The binder covers a largely helical surface of a bacterial HxlR-family transcriptional regulator. Two helical stretches present nonpolar side chains alongside several acidic ones, and a polar loop near the C-terminus extends the site.

The target sequence is: MKKEDSTNSINKEFLHRVCKLNEGLDLISGRWKGIILIYISENINRFSLLKLALSDKITDQTLGRQLKELEKTNLIEKTFIPGFPARVDYNLTAAGAALLPILVTLDQWAEDHYPEKNDEKS

The starting binder, an antibody Fv, is: VH: QVQLVQSGAEVKKPGSSVKVSCKASGGTSLVGRSSWVRQAPGQGLEYLGYIIPIADIARYNQKFKGRVTITADKSTSTAYMELSSLRSEDTAVYYCARDASFLRGSGPFAYWGQGTMVTVSS VL: DVVMTQSPLSLPVTLGQPASISCRSSQSLVDRYGNNYLYWFQQRPGQSPRRLIYKASDLDSGVPDRFSGSGSGTDFTLKISRVEAEDVGVYYCMQSLQNPLTFGQGTKLEIK

All structures and outcomes here come from computed predictions of the interface, and none is measured. Binder residues are marked HC (heavy chain) or LC (light chain), while target residues carry no chain label. Numbering is sequential along each chain, with no antibody scheme applied. Each mutant is built on and compared with the reference, the best design so far, which is initially the starting Fv.

The first mutant combines HC G107A in CDR-H3 with LC N99K in CDR-L3. Neither original residue keeps a hold on the target. The pair is predicted to boost binding and becomes the reference. HC A107 stays off the target, while LC K99 lies against E111 and forms a salt bridge with D112. HC R33 gains a salt bridge to E111, and some heavy-chain packing rearranges. Better charge pairing may help, but neither substitution can take the credit alone.

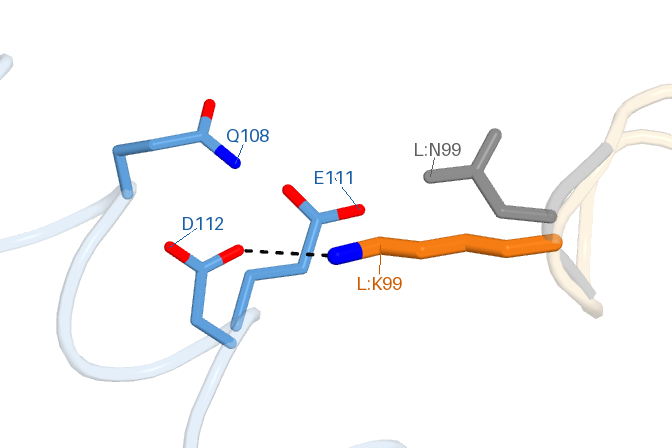
LC N99K is shown with target Q108, E111 and D112, with the old side chain gray, the new one orange and target residues blue. Dashes in these pictures mark polar contacts in a single prediction; the text follows the consensus of the predictions, so the two can differ.

LC Q98K replaces a CDR-L3 glutamine that only grazes E116 and N118. The mutant ranks about level with the reference and is set aside. The lysine hydrogen-bonds to N118 and the backbone of E116, but such bonds to a loop may do little more than replace bonds to water.

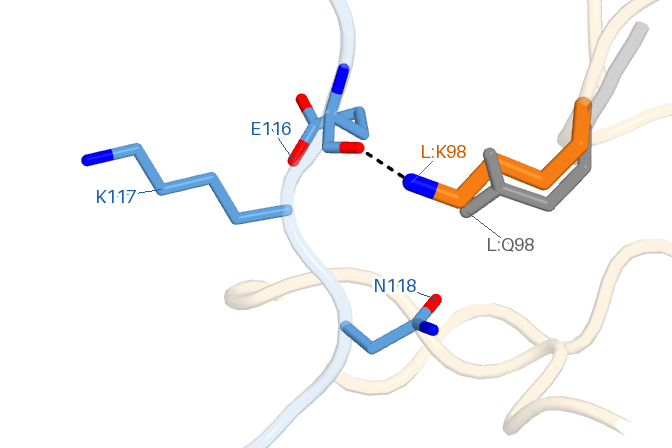
LC Q98K is shown with target E116, K117 and N118.

LC Q98N shortens the same glutamine at the fringe of E116 and N118. Predicted binding is essentially unchanged, and the glutamine stays. The asparagine makes no lasting contact, which together with the lysine result suggests that this position contributes little.

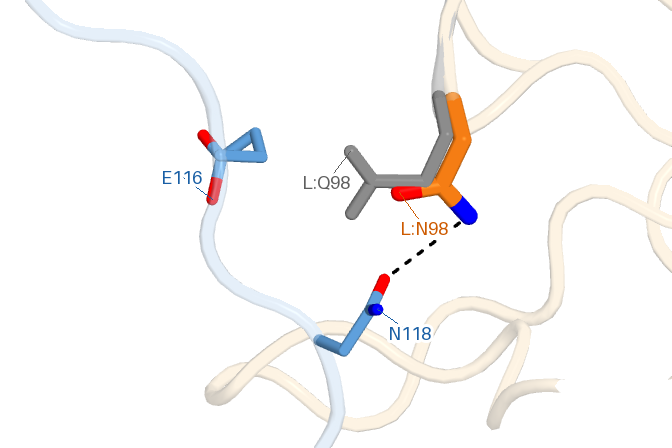
LC Q98N is shown with target E116 and N118.

HC G32S changes a CDR-H1 residue with no stable contact, and LC K99N removes the lysine that meets E111 and D112. The two together are comparable to the reference by the score and are not kept. HC S32 does not engage the target and LC N99 only brushes E111, while HC S29 gains packing against E42 and HC V31 against I38. Either the lysine is dispensable or these gains offset its loss.

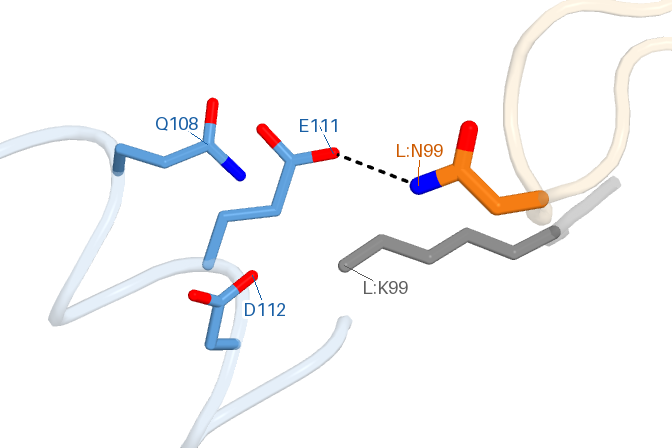
LC K99N is shown with target Q108, E111 and D112.

In CDR-H3, HC R104K exchanges an arginine that forms a salt bridge with E111. The rank hardly moves, so the arginine remains. The lysine pairs with both D107 and E111, and CDR-L1 adds contacts to E116 and N118. Either cation appears to suit this acidic patch.

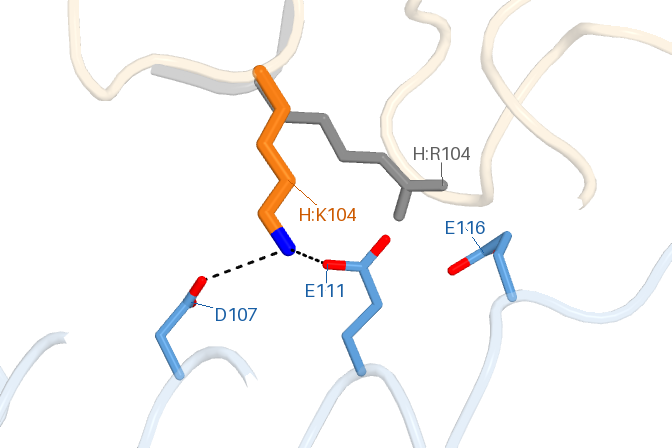
HC R104K is shown with target D107, E111 and E116.

HC S29D alters a CDR-H1 serine that hydrogen-bonds to E42. It is predicted to leave binding much as it is, and the reference stands. The aspartate does not engage E42, as expected of like charges. Packing adjusts elsewhere, with HC F102 trading I35 for V104, and the lost hydrogen bond seems to cost little.

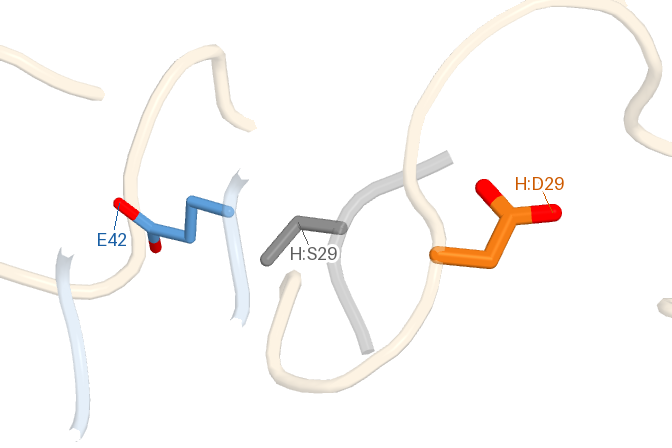
HC S29D is shown with target E42.

The next mutant pairs HC R33I in CDR-H1 with HC F102Y in CDR-H3. The arginine forms a salt bridge with E111, while the phenylalanine rests against I35, I38 and D107 and has a backbone hydrogen bond to E42. This combination is predicted to diminish binding and is dropped. HC I33 loses hold of the target, and HC Y102 keeps the backbone bond but now lies against E42 and V104. The binder shifts its position: HC S101 and HC L103 gain contacts, while CDR-H1 gives up others with E42 and L100. The lost charge pair or a hydroxyl in a nonpolar patch could be responsible, and the two effects cannot be separated.

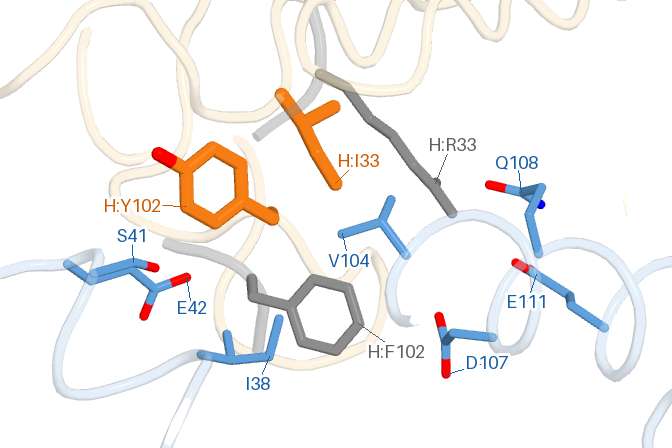
HC F102Y and HC R33I are shown with target I38, S41, E42, V104, D107, Q108 and E111.

HC L30D puts a charge in place of a CDR-H1 leucine that just reaches S41. The mutant ranks alongside the reference and is not adopted. The aspartate finds no partner, consistent with a position at the margin of the interface.

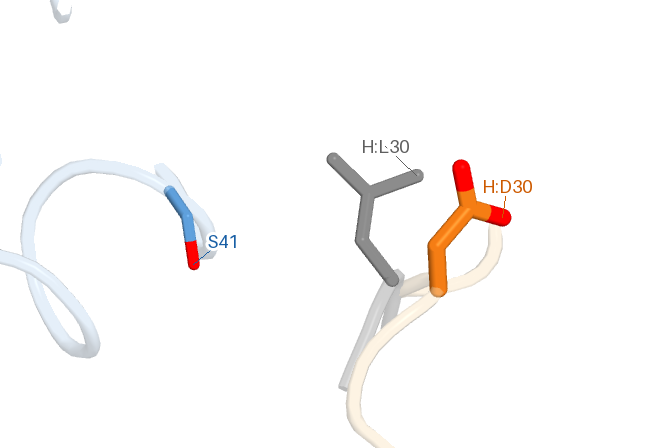
HC L30D is shown with target S41.

HC I54L reshapes a CDR-H2 side chain seated on L100, P101 and V104. By the score the two are about equal, and the isoleucine stays. The leucine retains L100 and P101 but loses V104, and HC V31 slips off L100. An aliphatic residue of the same size apparently covers this nonpolar patch well enough.

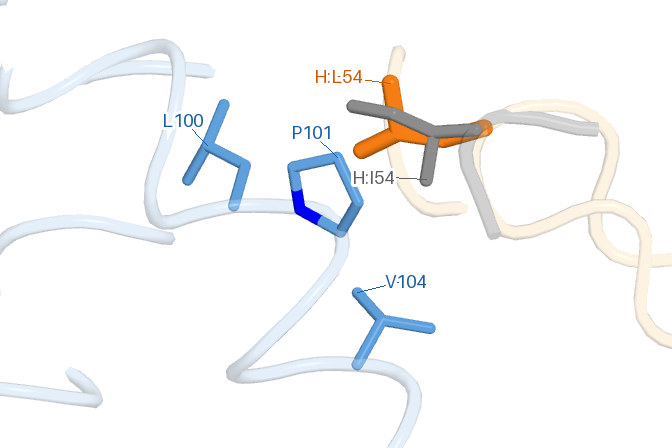
HC I54L is shown with target L100, P101 and V104.

HC S29Y puts a large ring in place of the serine bonded to E42. No clear change in binding is predicted, and the serine is retained. The tyrosine makes no persistent contact, though neighboring HC T28 now leans on E42. As with aspartate, the serine's hydrogen bond looks expendable.

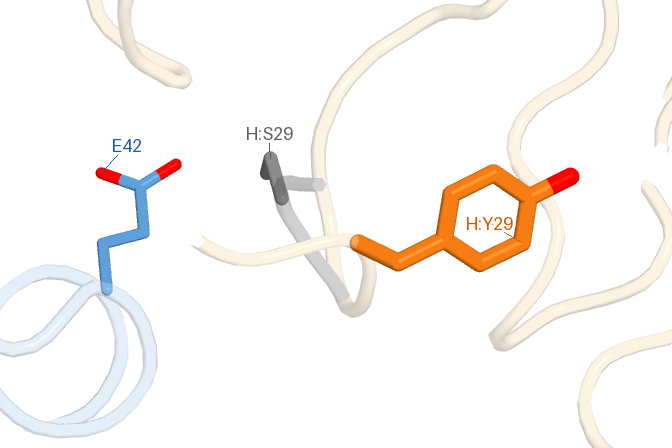
HC S29Y is shown with target E42.

In CDR-L1, LC S28N enlarges a residue that sits against N118 and E120. The result is a near tie, leaving the reference in place. The asparagine only skims D119, LC Q27 takes up contact with N118, and LC R32 loses a salt bridge to E116. Contacts along this target loop seem readily exchanged.

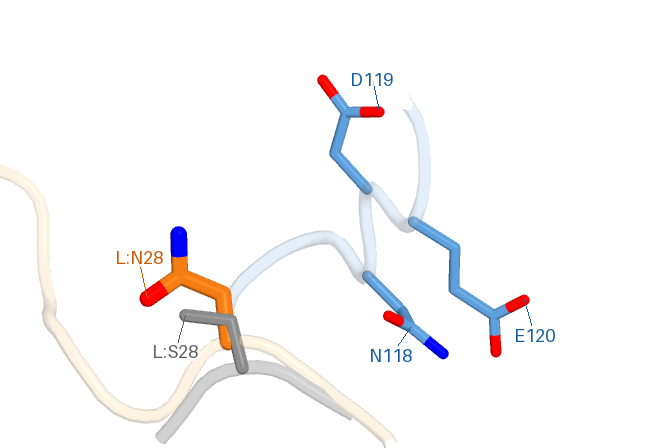
LC S28N is shown with target N118, D119 and E120.

HC R104Y replaces the CDR-H3 arginine paired with E111 by a neutral aromatic residue. The mutant ranks about the same and is not carried forward. The tyrosine does not settle on the target, while other heavy-chain residues gain packing against E42, V104 and Q108. The salt bridge may be redundant because HC R33 also pairs with E111.

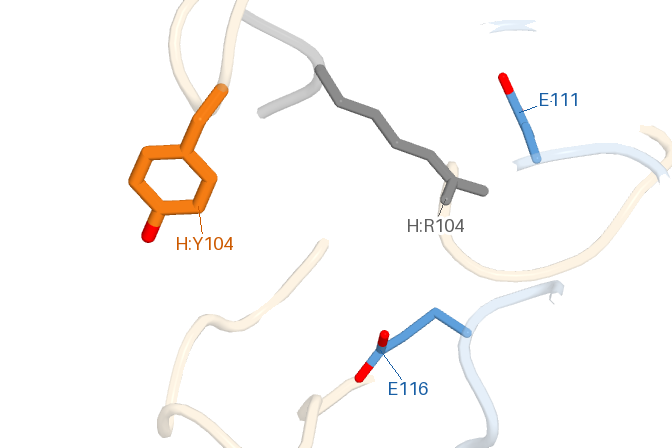
HC R104Y is shown with target E111 and E116.

LC S96T adds a methyl group to a CDR-L3 residue with no regular target contact. Predicted binding holds steady, as does the reference. The threonine also stays clear of the target, which probably explains the indifference.

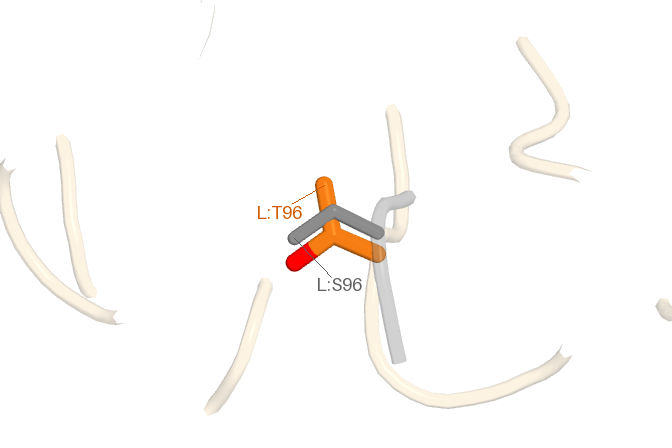
LC S96T is shown with no target residue close enough to draw.

HC I57L changes a CDR-H2 residue lying on T105 and Q108, and the accompanying LC L97R changes a CDR-L3 residue lying on E116. The pair is on a par with the reference by the score, and neither is kept. HC L57 preserves both contacts, and LC R97 hydrogen-bonds to the backbone of E116. The added charge yields no salt bridge, so this may simply be an even exchange of contacts.

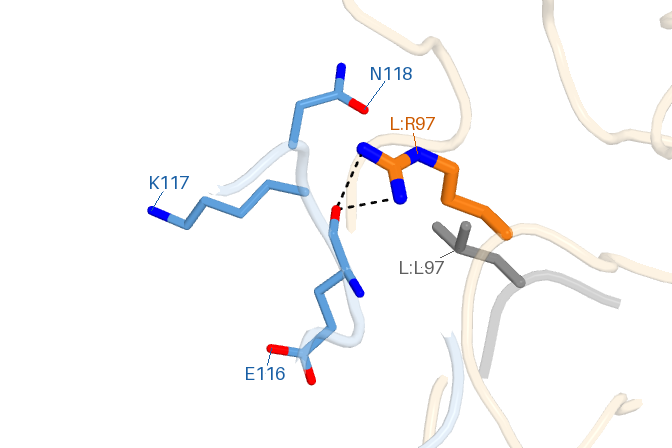
LC L97R is shown with target E116, K117 and N118.

HC I54F brings an aromatic ring to the CDR-H2 position that covers L100, P101 and V104. It is inferior by the score and is discarded. The phenylalanine touches L100 and P101 but not V104, and HC V31 loses L100. Leucine incurs those same losses without penalty, so they do not explain the result. The ring's bulk or rigidity may fit this spot poorly.

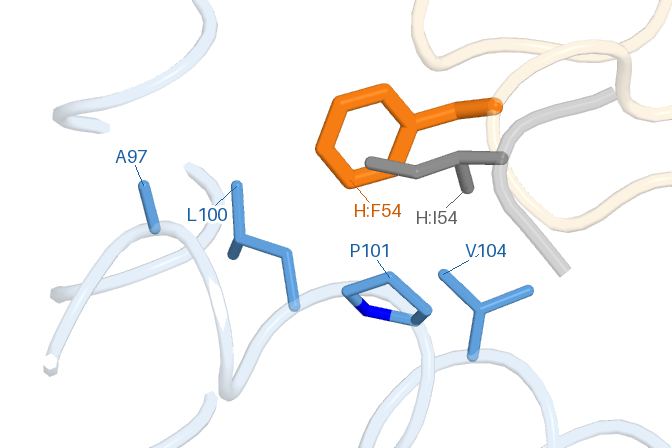
HC I54F is shown with target A97, L100, P101 and V104.

HC I52A trims a CDR-H2 isoleucine that presses on V104. The mutant ranks higher and becomes the reference. The alanine scarcely reaches V104, but HC V31 gains I38 and LC K99 gains a salt bridge to E111, while HC F102 loses I35. The alanine's own contacts do not account for the improvement. Less bulk here may let the surrounding loops settle more favorably.

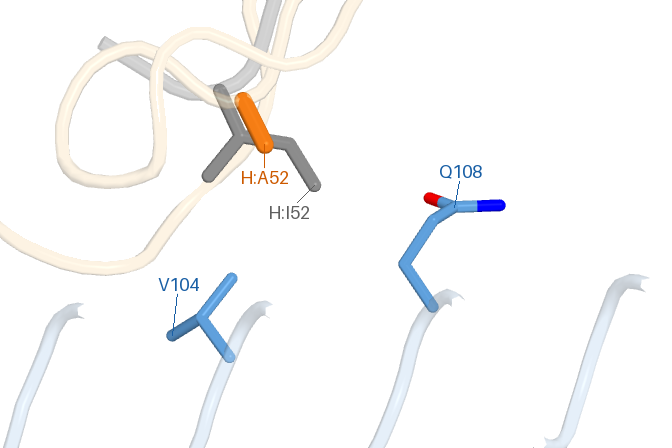
HC I52A is shown with target V104 and Q108.

HC L103F enlarges a CDR-H3 leucine that, in this reference, rests only on Y39. The substitution is predicted to boost binding and is kept. The phenylalanine spans I35, I38 and Y39. Elsewhere HC R104 gains a salt bridge to E111 and HC Y50 loses its packing against Q108. The broader ring probably covers this nonpolar helix face more completely than leucine can.

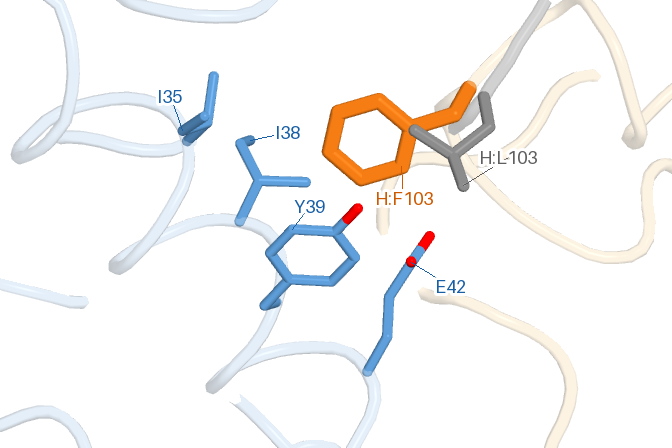
HC L103F is shown with target I35, I38, Y39 and E42.

The best design overall carries HC I52A, HC L103F, HC G107A and LC N99K. It ranks far higher than the starting Fv, and its interface is predicted with confidence.

Its sequence is: VH: QVQLVQSGAEVKKPGSSVKVSCKASGGTSLVGRSSWVRQAPGQGLEYLGYIAPIADIARYNQKFKGRVTITADKSTSTAYMELSSLRSEDTAVYYCARDASFFRGSAPFAYWGQGTMVTVSS VL: DVVMTQSPLSLPVTLGQPASISCRSSQSLVDRYGNNYLYWFQQRPGQSPRRLIYKASDLDSGVPDRFSGSGSGTDFTLKISRVEAEDVGVYYCMQSLQKPLTFGQGTKLEIK

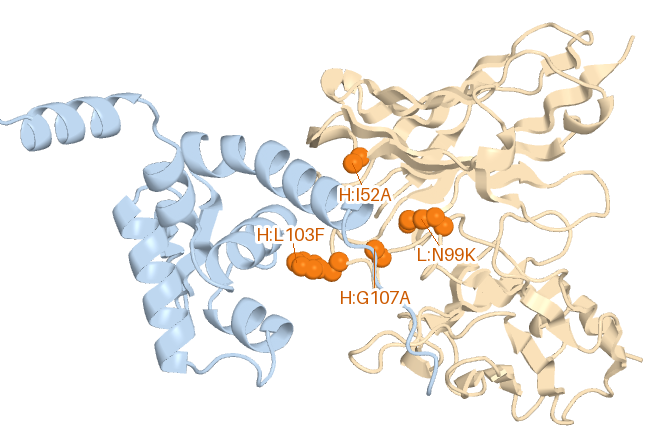
The whole final complex is shown with the target pale blue, the binder pale orange and the side chains that differ from the start as orange spheres.

The predictions favor a binder whose heavy chain covers the nonpolar parts of both helices with carefully sized side chains. Phenylalanine suits HC 103 over I35, I38 and Y39, next to HC F102 on I38, V104 and D107. HC V31 reaches across both helices. Over L100 and P101, HC 54 is best served by isoleucine or leucine, and beside V104, HC 52 does better with a small alanine than with isoleucine.

Around that core, the favored design meets D107, E111 and D112 with positive charge from HC R33, HC R59, HC R104 and LC K99, while HC Y50 hydrogen-bonds to Q108. Not every salt bridge appears necessary, and the benefit of LC K99 is not separable from that of HC A107. Substitutions at HC 29 and HC 30, or facing the E116 to E120 loop, make little predicted difference. The changes to avoid are phenylalanine at HC 54 and the combination of isoleucine at HC 33 with tyrosine at HC 102.